# Nanobody side chains and the surface of a BRCT domain

The target is the BRCT domain of DNA ligase from Mycoplasma capricolum subsp. capricolum.

Target sequence: NSDSIIANKTFVITGTLTRPREEFKTLIENNAGKISGSISKQTDYLLAGNNVGSKLEKAKKLGVIIIDEQQFFDLLKSEKG

Starting nanobody, numbered sequentially along the chain: QVQLQESGGGLVQAGGSLRLSCAASGSNFRLSSSGWYRQAPGKQRELLASIGNYEAIMYADSVKDRFTISRDNAKNTVYLQINSLKPEDTAVYYCNSNHYIHEQISSFYWGQGTQVTVSS

This is the structural model for those sequences.
């Protein structure tokens, strides 16, 4: 869905999520978002599950927005109106 | 039985402000990932603002200049300050939240809603 708020946004996924990571990757890509394996200044969101590691601190240092699973689903349900 | 209770709604003139509160009623419920939503008659419920487990705050574009979400962990309460109110803000406002116990995500709980009515 290219009208999604997450279109053209870059995500990094970390920690343990309630569903397989592949489901989140598919949801992101189906809404024209992008997945990266590493955090950079170009990362829009760190999607953080439980038991997060060093990526959390890196996101904080780089000013990357750290969202949880619920916030991710809220973004998916939201569209520019 | 756990319930969330919104309060702070009411009738207000356009341009006015209200502070909405969302608190848990029940034992041992600690608010964590939380959001504020609204629903006008005949419309779908829309997300207005959220504050996550890792404290990121997000706003819908339509309200980001006028609404402010906050959380007071000592009072176990989430607030929504809604300023510069317009008649189109008239709706029932809802909160939801989960809680974290030993890094497990619970079910999300919804409040019953508080009416906000903005007169011209």
């Amino acid at each position: 869905n290219s009208d999604s708020i997450i279109a053209n946004k870059t995500f990094v996924i970390t920690g343990t999520l309630t569903r397989p990571r592949e489901e989140f990757k598919t949801l992101i890509e189906n809404n024209a978002g992008k997945i990266s394996g590493s955090i950079s200044k170009q990362t829009d969101y760190l999607l953080a599950g439980n038991n997060v590691g060093s990526k959390l601190e890196k996101a904080k240092k780089l000013g990357v927005i750290i969202i949880d699973e619920q916030q991710f689903f809220d973004l998916l349900k939201s569209e520019k109106g | 039985q756990v319930q969330l209770q919104e309060s702070g709604g009411g009738l207000v003139q356009a341009g006015g402000s209200l502070r909405l509160s969302c608190a848990a009623s029940g034992s041992n419920f600690r608010l964590s990932s939380s959001g504020w939503y609204r629903q006008a008659p005949g419309k779908q419920r829309e997300l207005l603002a959220s504050i996550g487990n890792y404290e990121a705050i997000m706003y819908a574009d339509s309200v980001k200049d006028r609404f402010t979400i906050s959380r007071d962990n000592a009072k176990n309460t989430v607030y929504l300050q809604i300023n510069s109110l317009k008649p189109e803000d008239t709706a029932v406002y809802y909160c939801n939240s989960n809680h974290y116990i030993h890094e497990q995500i619970s079910s999300f709980y919804w409040g019953q809603g508080t009416q906000v009515t903005v007169s011209s």

Every structure and every effect on binding described here comes from computation, with no experimental measurement behind it.

## 1. Y54I and I105Y

The first variant combines Y54I in CDR2 with I105Y in CDR3, and is disfavored by the calculation. In the starting binder, Tyr54 nestles against target Ala48, Val52, Leu56 and Ile66 and hydrogen-bonds to the backbone of target Gly49. Binder Ile105 only grazes target Asn50.

The variant cannot be placed reliably on the target, so its contacts are unknown. Isoleucine is hydrophobic but lacks tyrosine's ring and hydroxyl, which may matter, although either swap could be responsible. The starting design remains the template, the best design so far and the basis for the next variant.

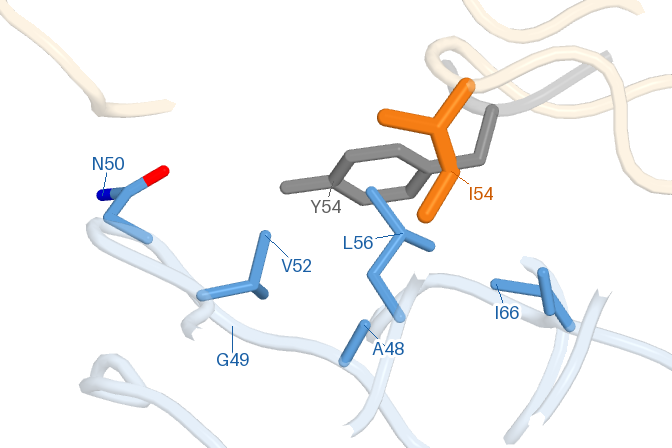
Y54I near target Ala48, Gly49, Val52, Leu56 and Ile66, with the old side chain in gray, the new one in orange and target residues in blue. Throughout, dashed lines are the polar contacts of just the one model drawn; the text follows the consensus of the predictions, so the two can differ.

## 2. N53L

The single CDR2 swap N53L is computed to be about neutral. Both asparagine and leucine rest against Asp68, in a target loop, and both hydrogen-bond to it through the binder's backbone. A main-chain bond does not require the asparagine amide, which probably explains why a nonpolar side chain of similar size is tolerated. The template keeps Asn53.

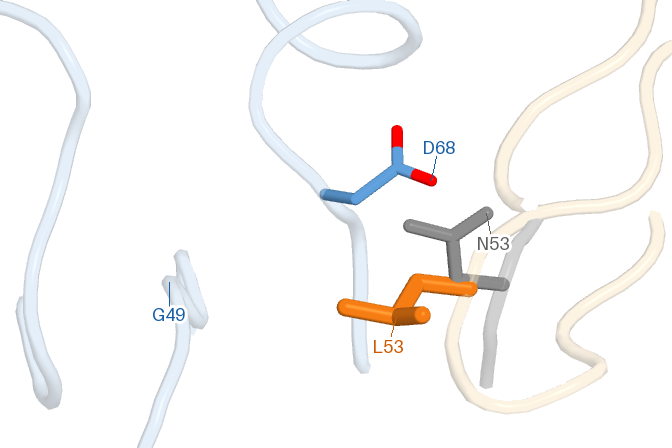
N53L beside target Gly49 and Asp68.

## 3. N53S and Y54S

Placing two serines in CDR2, N53S and Y54S, is strongly disfavored by the calculation. No dependable model of the complex emerges. Serine has a hydroxyl, but is far too short to put it where tyrosine does or to cover the target's hydrophobic patch around Val52 and Leu56. Binder position 53 also has less surface to offer target Asp68, and the two effects cannot be separated. Neither swap is kept.

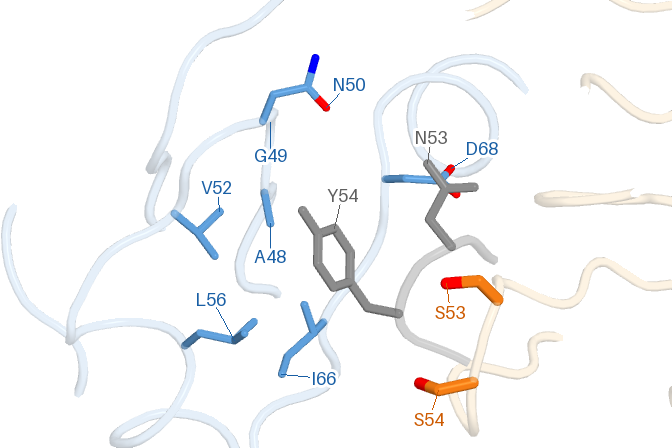
N53S and Y54S, overlaid on the template's pose, with target Ala48, Gly49, Val52, Leu56, Ile66 and Asp68.

## 4. G52N and Y54H

G52N with Y54H, again in CDR2, is computed to be unfavorable. The template's Gly52 just brushes target Asp68 and Gln71, so a side chain there may crowd them. Histidine keeps an aromatic ring at binder position 54, though a smaller and more polar one that may suit the hydrophobic patch less well. Both ideas are inferences, since the variant's placement is uncertain. The template is unchanged.

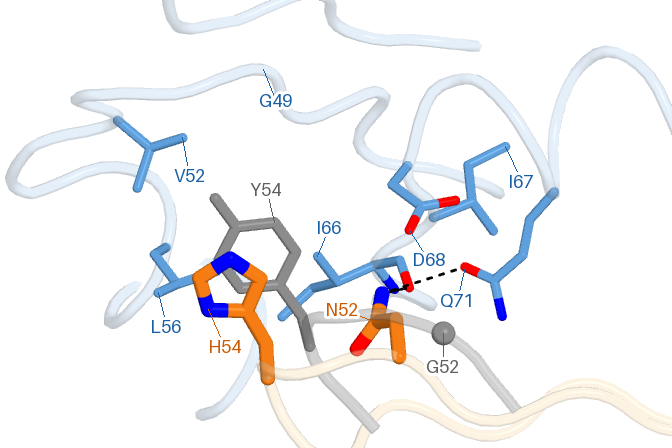
G52N and Y54H among target Gly49, Val52, Leu56, Ile66, Asp68 and Gln71.

## 5. G52Q and Y54D

At the same two positions, G52Q and Y54D are computed to be strongly unfavorable. Aspartate would bring a negative charge to the nonpolar target surface that binder Tyr54 covers, and shedding water from an unpaired charge is costly. Glutamine would add bulk beside target Asp68 and Gln71. There is no trustworthy bound structure to show which matters more, and both swaps are dropped.

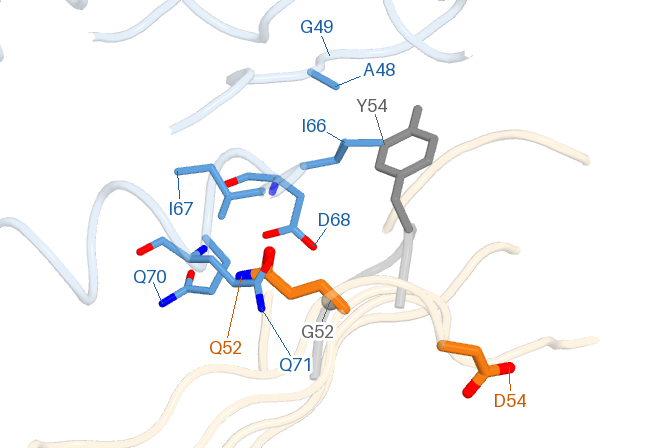
G52Q and Y54D, superimposed on the template's pose, near target Ala48, Gly49, Ile66, Asp68 and Gln71.

## 6. F108Q

In CDR3, F108Q is favored by the calculation. Binder Phe108 lies against Gln70, in a target helix, and the new glutamine lies against the same residue. The contacts alone therefore do not explain the gain. One plausible reading is that a flexible amide, able to donate and accept hydrogen bonds, suits this polar neighbor better than a phenyl ring does. This variant becomes the template.

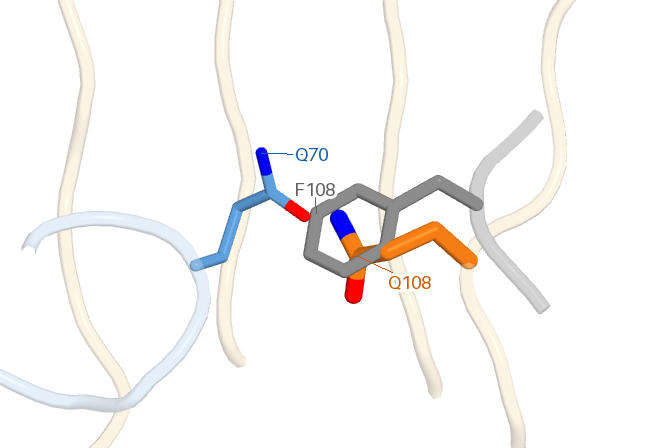
F108Q next to target Gln70.

## 7. N53L and Q104R

The calculation favors N53L in CDR2 together with Q104R in CDR3. Binder Leu53 preserves the packing and backbone hydrogen bond with target Asp68. Binder Gln104 has no consistent partner, whereas the longer Arg104 reaches Thr16 in a target loop.

Other CDR3 contacts shift too. Binder Tyr100 now lies against target Thr18 and Asn50, and binder Asn98 takes over from Gln108 in packing against target Gln70. Since N53L alone is neutral on the starting design, the arginine is the likelier contributor, though it is not tested alone. Both swaps enter the template.

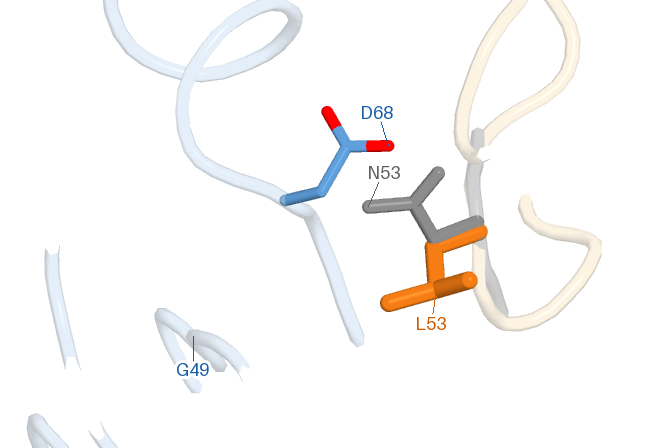
The N53L swap of this pair, with target Gly49 and Asp68.

## 8. S33Y

S33Y, in CDR1, makes essentially no difference to the calculation. In this template, Ser33 only skims target Asp68 and Gln70. Tyrosine spreads across target Asp68, Gln70, Gln71 and Asp74 and hydrogen-bonds to the last of these.

Meanwhile, binder Asn98 loses its contact with target Gln70, binder Tyr100 its hydrogen bond to target Glu69, and binder Glu103 its packing against target Thr16. The local gains appear to be offset in CDR3, a reason to judge a swap across the whole interface. Ser33 stays in the template.

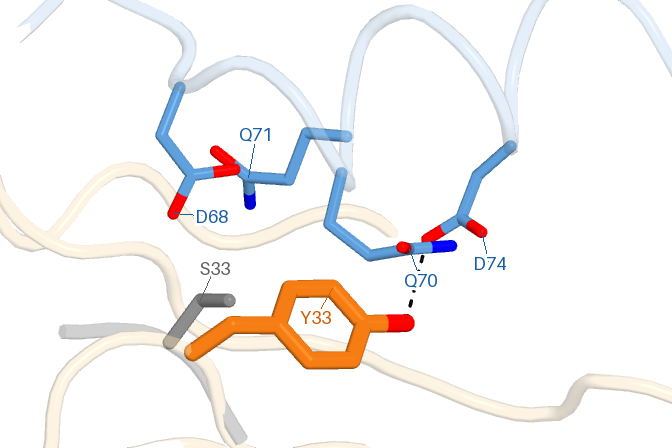
S33Y with target Asp68, Gln70, Gln71 and Asp74.

## 9. M58N

The CDR2 swap M58N is strongly disfavored by the calculation. Binder Met58 lies along target Gln71 and Leu75, about one helical turn apart, while the asparagine variant has no reliable placement. Methionine's long, flexible, nonpolar chain seems well matched to that surface, and a short polar amide would probably cover it poorly. As a lone swap, this ties the loss to position 58. The template retains methionine.

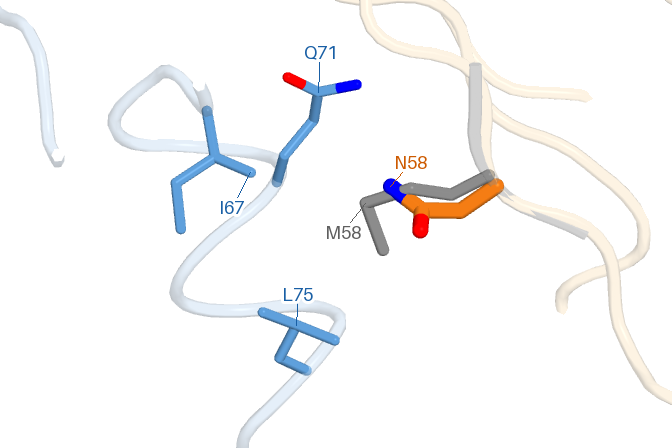
M58N near target Ile67, Gln71 and Leu75.

## 10. R30K and L31E

Two neighboring CDR1 swaps, R30K and L31E, are computed to be favorable. Binder Arg30 makes only glancing contact with target Asn50, and Leu31 has no steady partner. Neither new residue consistently touches the target.

Elsewhere, the binder's framework residue Tyr37 gains a contact with target Asp74, and binder Asn98 loses its contact with target Gln70. An indirect effect on loop shape or charge is possible, but the contacts do not establish a cause. Both swaps are carried into the template.

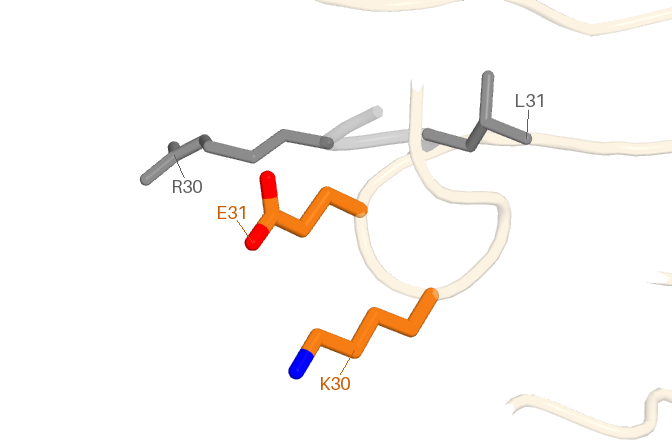
R30K and L31E, with the earlier binder overlaid on the variant's pose and no target residue near enough to draw.

## 11. G52S

On its own, G52S in CDR2 is computed to be highly unfavorable. Binder Gly52 hardly touches target Asp68 and Gln71, yet adding even a small side chain leaves the complex without a dependable model. Space may be tight, or the loop may need a backbone shape that glycine adopts most easily. Size alone is an incomplete explanation, because the larger asparagine in variant 4 comes with a milder loss, albeit in a different background. The template keeps glycine.

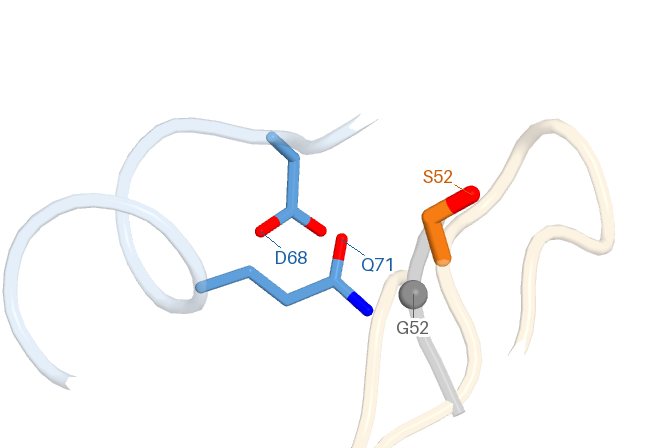
G52S beside target Asp68 and Gln71.

## 12. M58R and E103D

The calculation strongly disfavors M58R in CDR2 combined with E103D in CDR3. Arginine has the length to replace methionine, but would bring a charge near target Leu75. Binder Glu103 rests against target Thr16 and makes a backbone hydrogen bond to target Asn50, and aspartate keeps its charge with less reach.

The variant's contacts cannot be assigned with confidence. Its result fits the nonpolar preference suggested by M58N, although E103D may contribute. The template stays as it is.

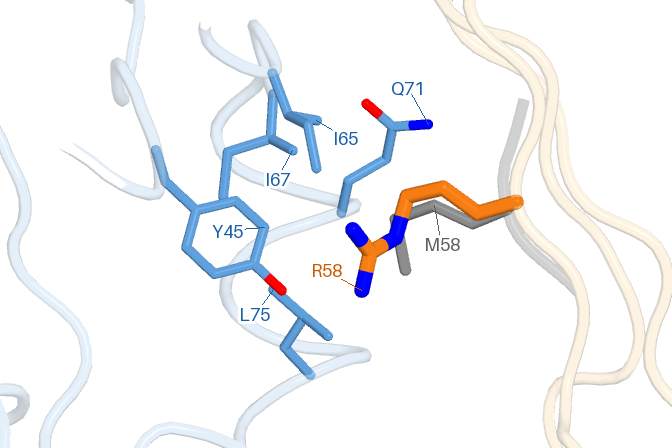
M58R, overlaid on the template's pose, with target Tyr45, Ile65, Ile67, Gln71 and Leu75.

## 13. I51L and Y54D

I51L and Y54D, both in CDR2, are computed to be very unfavorable. Binder Ile51 has only marginal contact with target Gln71, and leucine is a conservative replacement. Suspicion falls more naturally on aspartate, which, as in variant 5, would put a charge against the target's hydrophobic patch. With paired swaps and no reliable pose, that remains an inference. Neither is adopted.

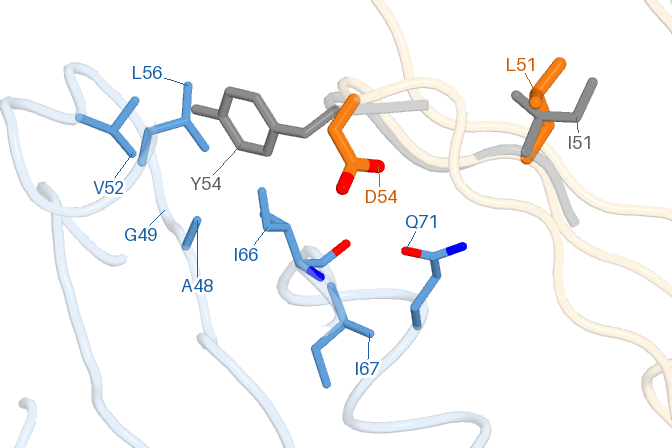
I51L and Y54D, set onto the template's pose, near target Ala48, Val52, Leu56, Ile66 and Gln71.

## 14. L53K and Y54M

The CDR2 pair L53K and Y54M is heavily disfavored by the calculation. Lysine might be expected to pair with target Asp68, and methionine to suit target Val52, Leu56 and Ile66, but no convincing bound arrangement results. Methionine offers neither a flat ring nor a hydroxyl for the backbone of target Gly49, so hydrophobicity alone may be insufficient. The lysine's share of the loss is unknown, and the template stands.

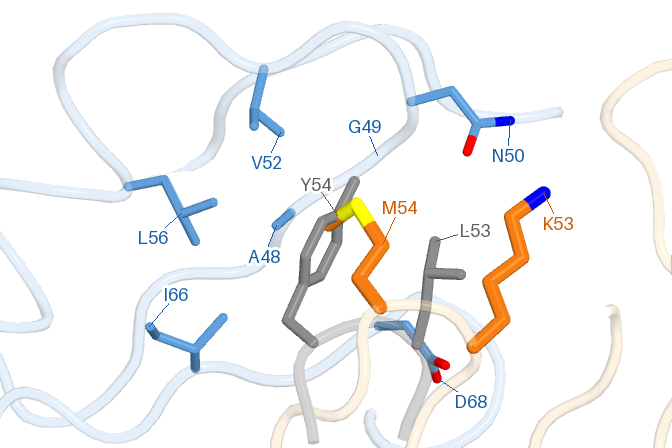
L53K and Y54M with target Ala48, Gly49, Val52, Leu56, Ile66 and Asp68.

## 15. Y54V

Y54V alone is computed to be strongly unfavorable. This variant isolates the CDR2 tyrosine, and without it the binder has no well-defined position on the target. Valine is nonpolar, but probably too short to span target Ala48, Val52, Leu56 and Ile66, and its side chain cannot hydrogen-bond to target Gly49. A need for tyrosine's combination of reach, ring and hydroxyl would fit every replacement tried here. The template keeps Tyr54.

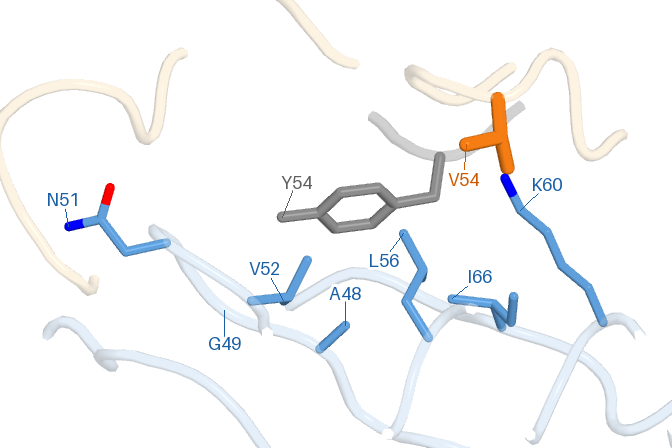
Y54V, superimposed on the template's pose, among target Ala48, Gly49, Val52, Leu56 and Ile66.

## 16. G52F and Y100D

G52F in CDR2 with Y100D in CDR3 is strongly disfavored by the calculation. In the template, Tyr100 lies against target loop residues Thr18, Gly49 and Asn50, and hydrogen-bonds to target Glu69 and the backbone of Asn50. Aspartate would give up the ring and might repel target Glu69, while phenylalanine adds bulk where even serine is poorly tolerated. The variant cannot be positioned reliably, and either swap could account for the loss. Both are set aside.

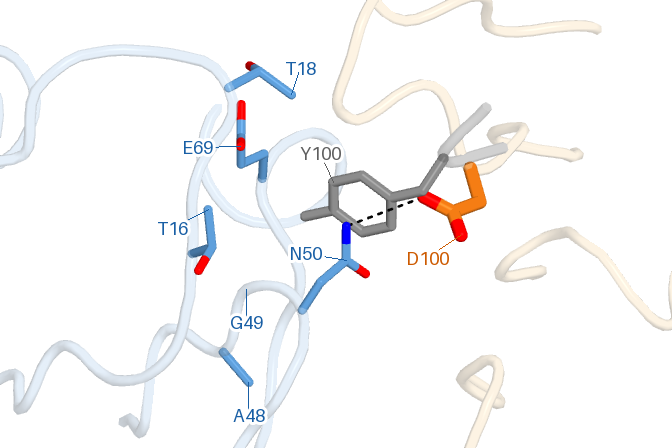
Y100D near target Thr16, Thr18, Gly49, Asn50 and Glu69.

## The resulting design and the target's preferences

The best design overall is variant 10, which carries R30K, L31E, N53L, Q104R and F108Q. The calculation favors it strongly over the start, and its interface is predicted with confidence.

Final sequence: QVQLQESGGGLVQAGGSLRLSCAASGSNFKESSSGWYRQAPGKQRELLASIGLYEAIMYADSVKDRFTISRDNAKNTVYLQINSLKPEDTAVYYCNSNHYIHERISSQYWGQGTQVTVSS

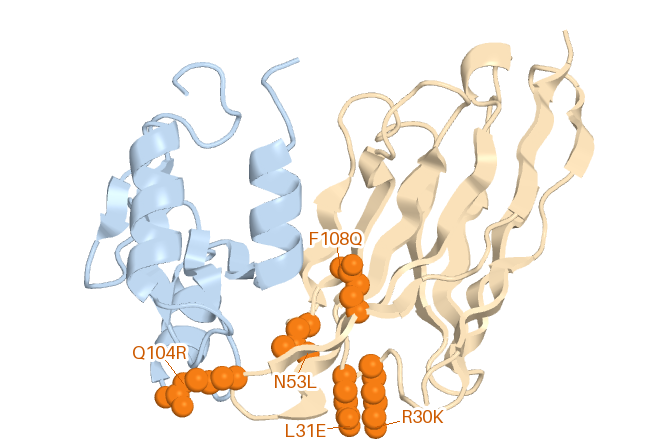
The whole final complex, with the target in pale blue, the binder in pale orange and side chains that differ from the start as orange spheres.

The predictions favor preserving three CDR2 residues, each supported by a single swap. Binder Tyr54 covers the target's hydrophobic patch while hydrogen-bonding to the backbone of target Gly49. Binder Met58 supplies a long nonpolar chain for target Gln71 and Leu75. Binder Gly52 makes little contact, and probably provides clearance or backbone freedom. Position 53 is more permissive, accepting asparagine or leucine while its backbone bonds to target Asp68.

Around this core, the favored design meets polar target residues with hydrogen-bonding groups. Binder Ser33 bonds to target Asp68, binder Tyr37 to target Asp74, and binder Ser50 and the Ala56 backbone to target Gln71. At binder position 108, glutamine is preferred to phenylalanine and, in the final model, hydrogen-bonds to target Gln70. Binder Tyr100, Glu103 and Arg104 provide a ring and long side chains for the target loops around Thr16 and Asn50, though their value, like that of binder Lys30 and Glu31, is tested only in paired swaps.

The predictions argue against replacing the binder's tyrosine at 54, even with another hydrophobic residue, adding a side chain at 52, or putting a polar or charged one at 58. They also show no advantage in a bulky tyrosine at 33, whose added contacts come with losses in CDR3.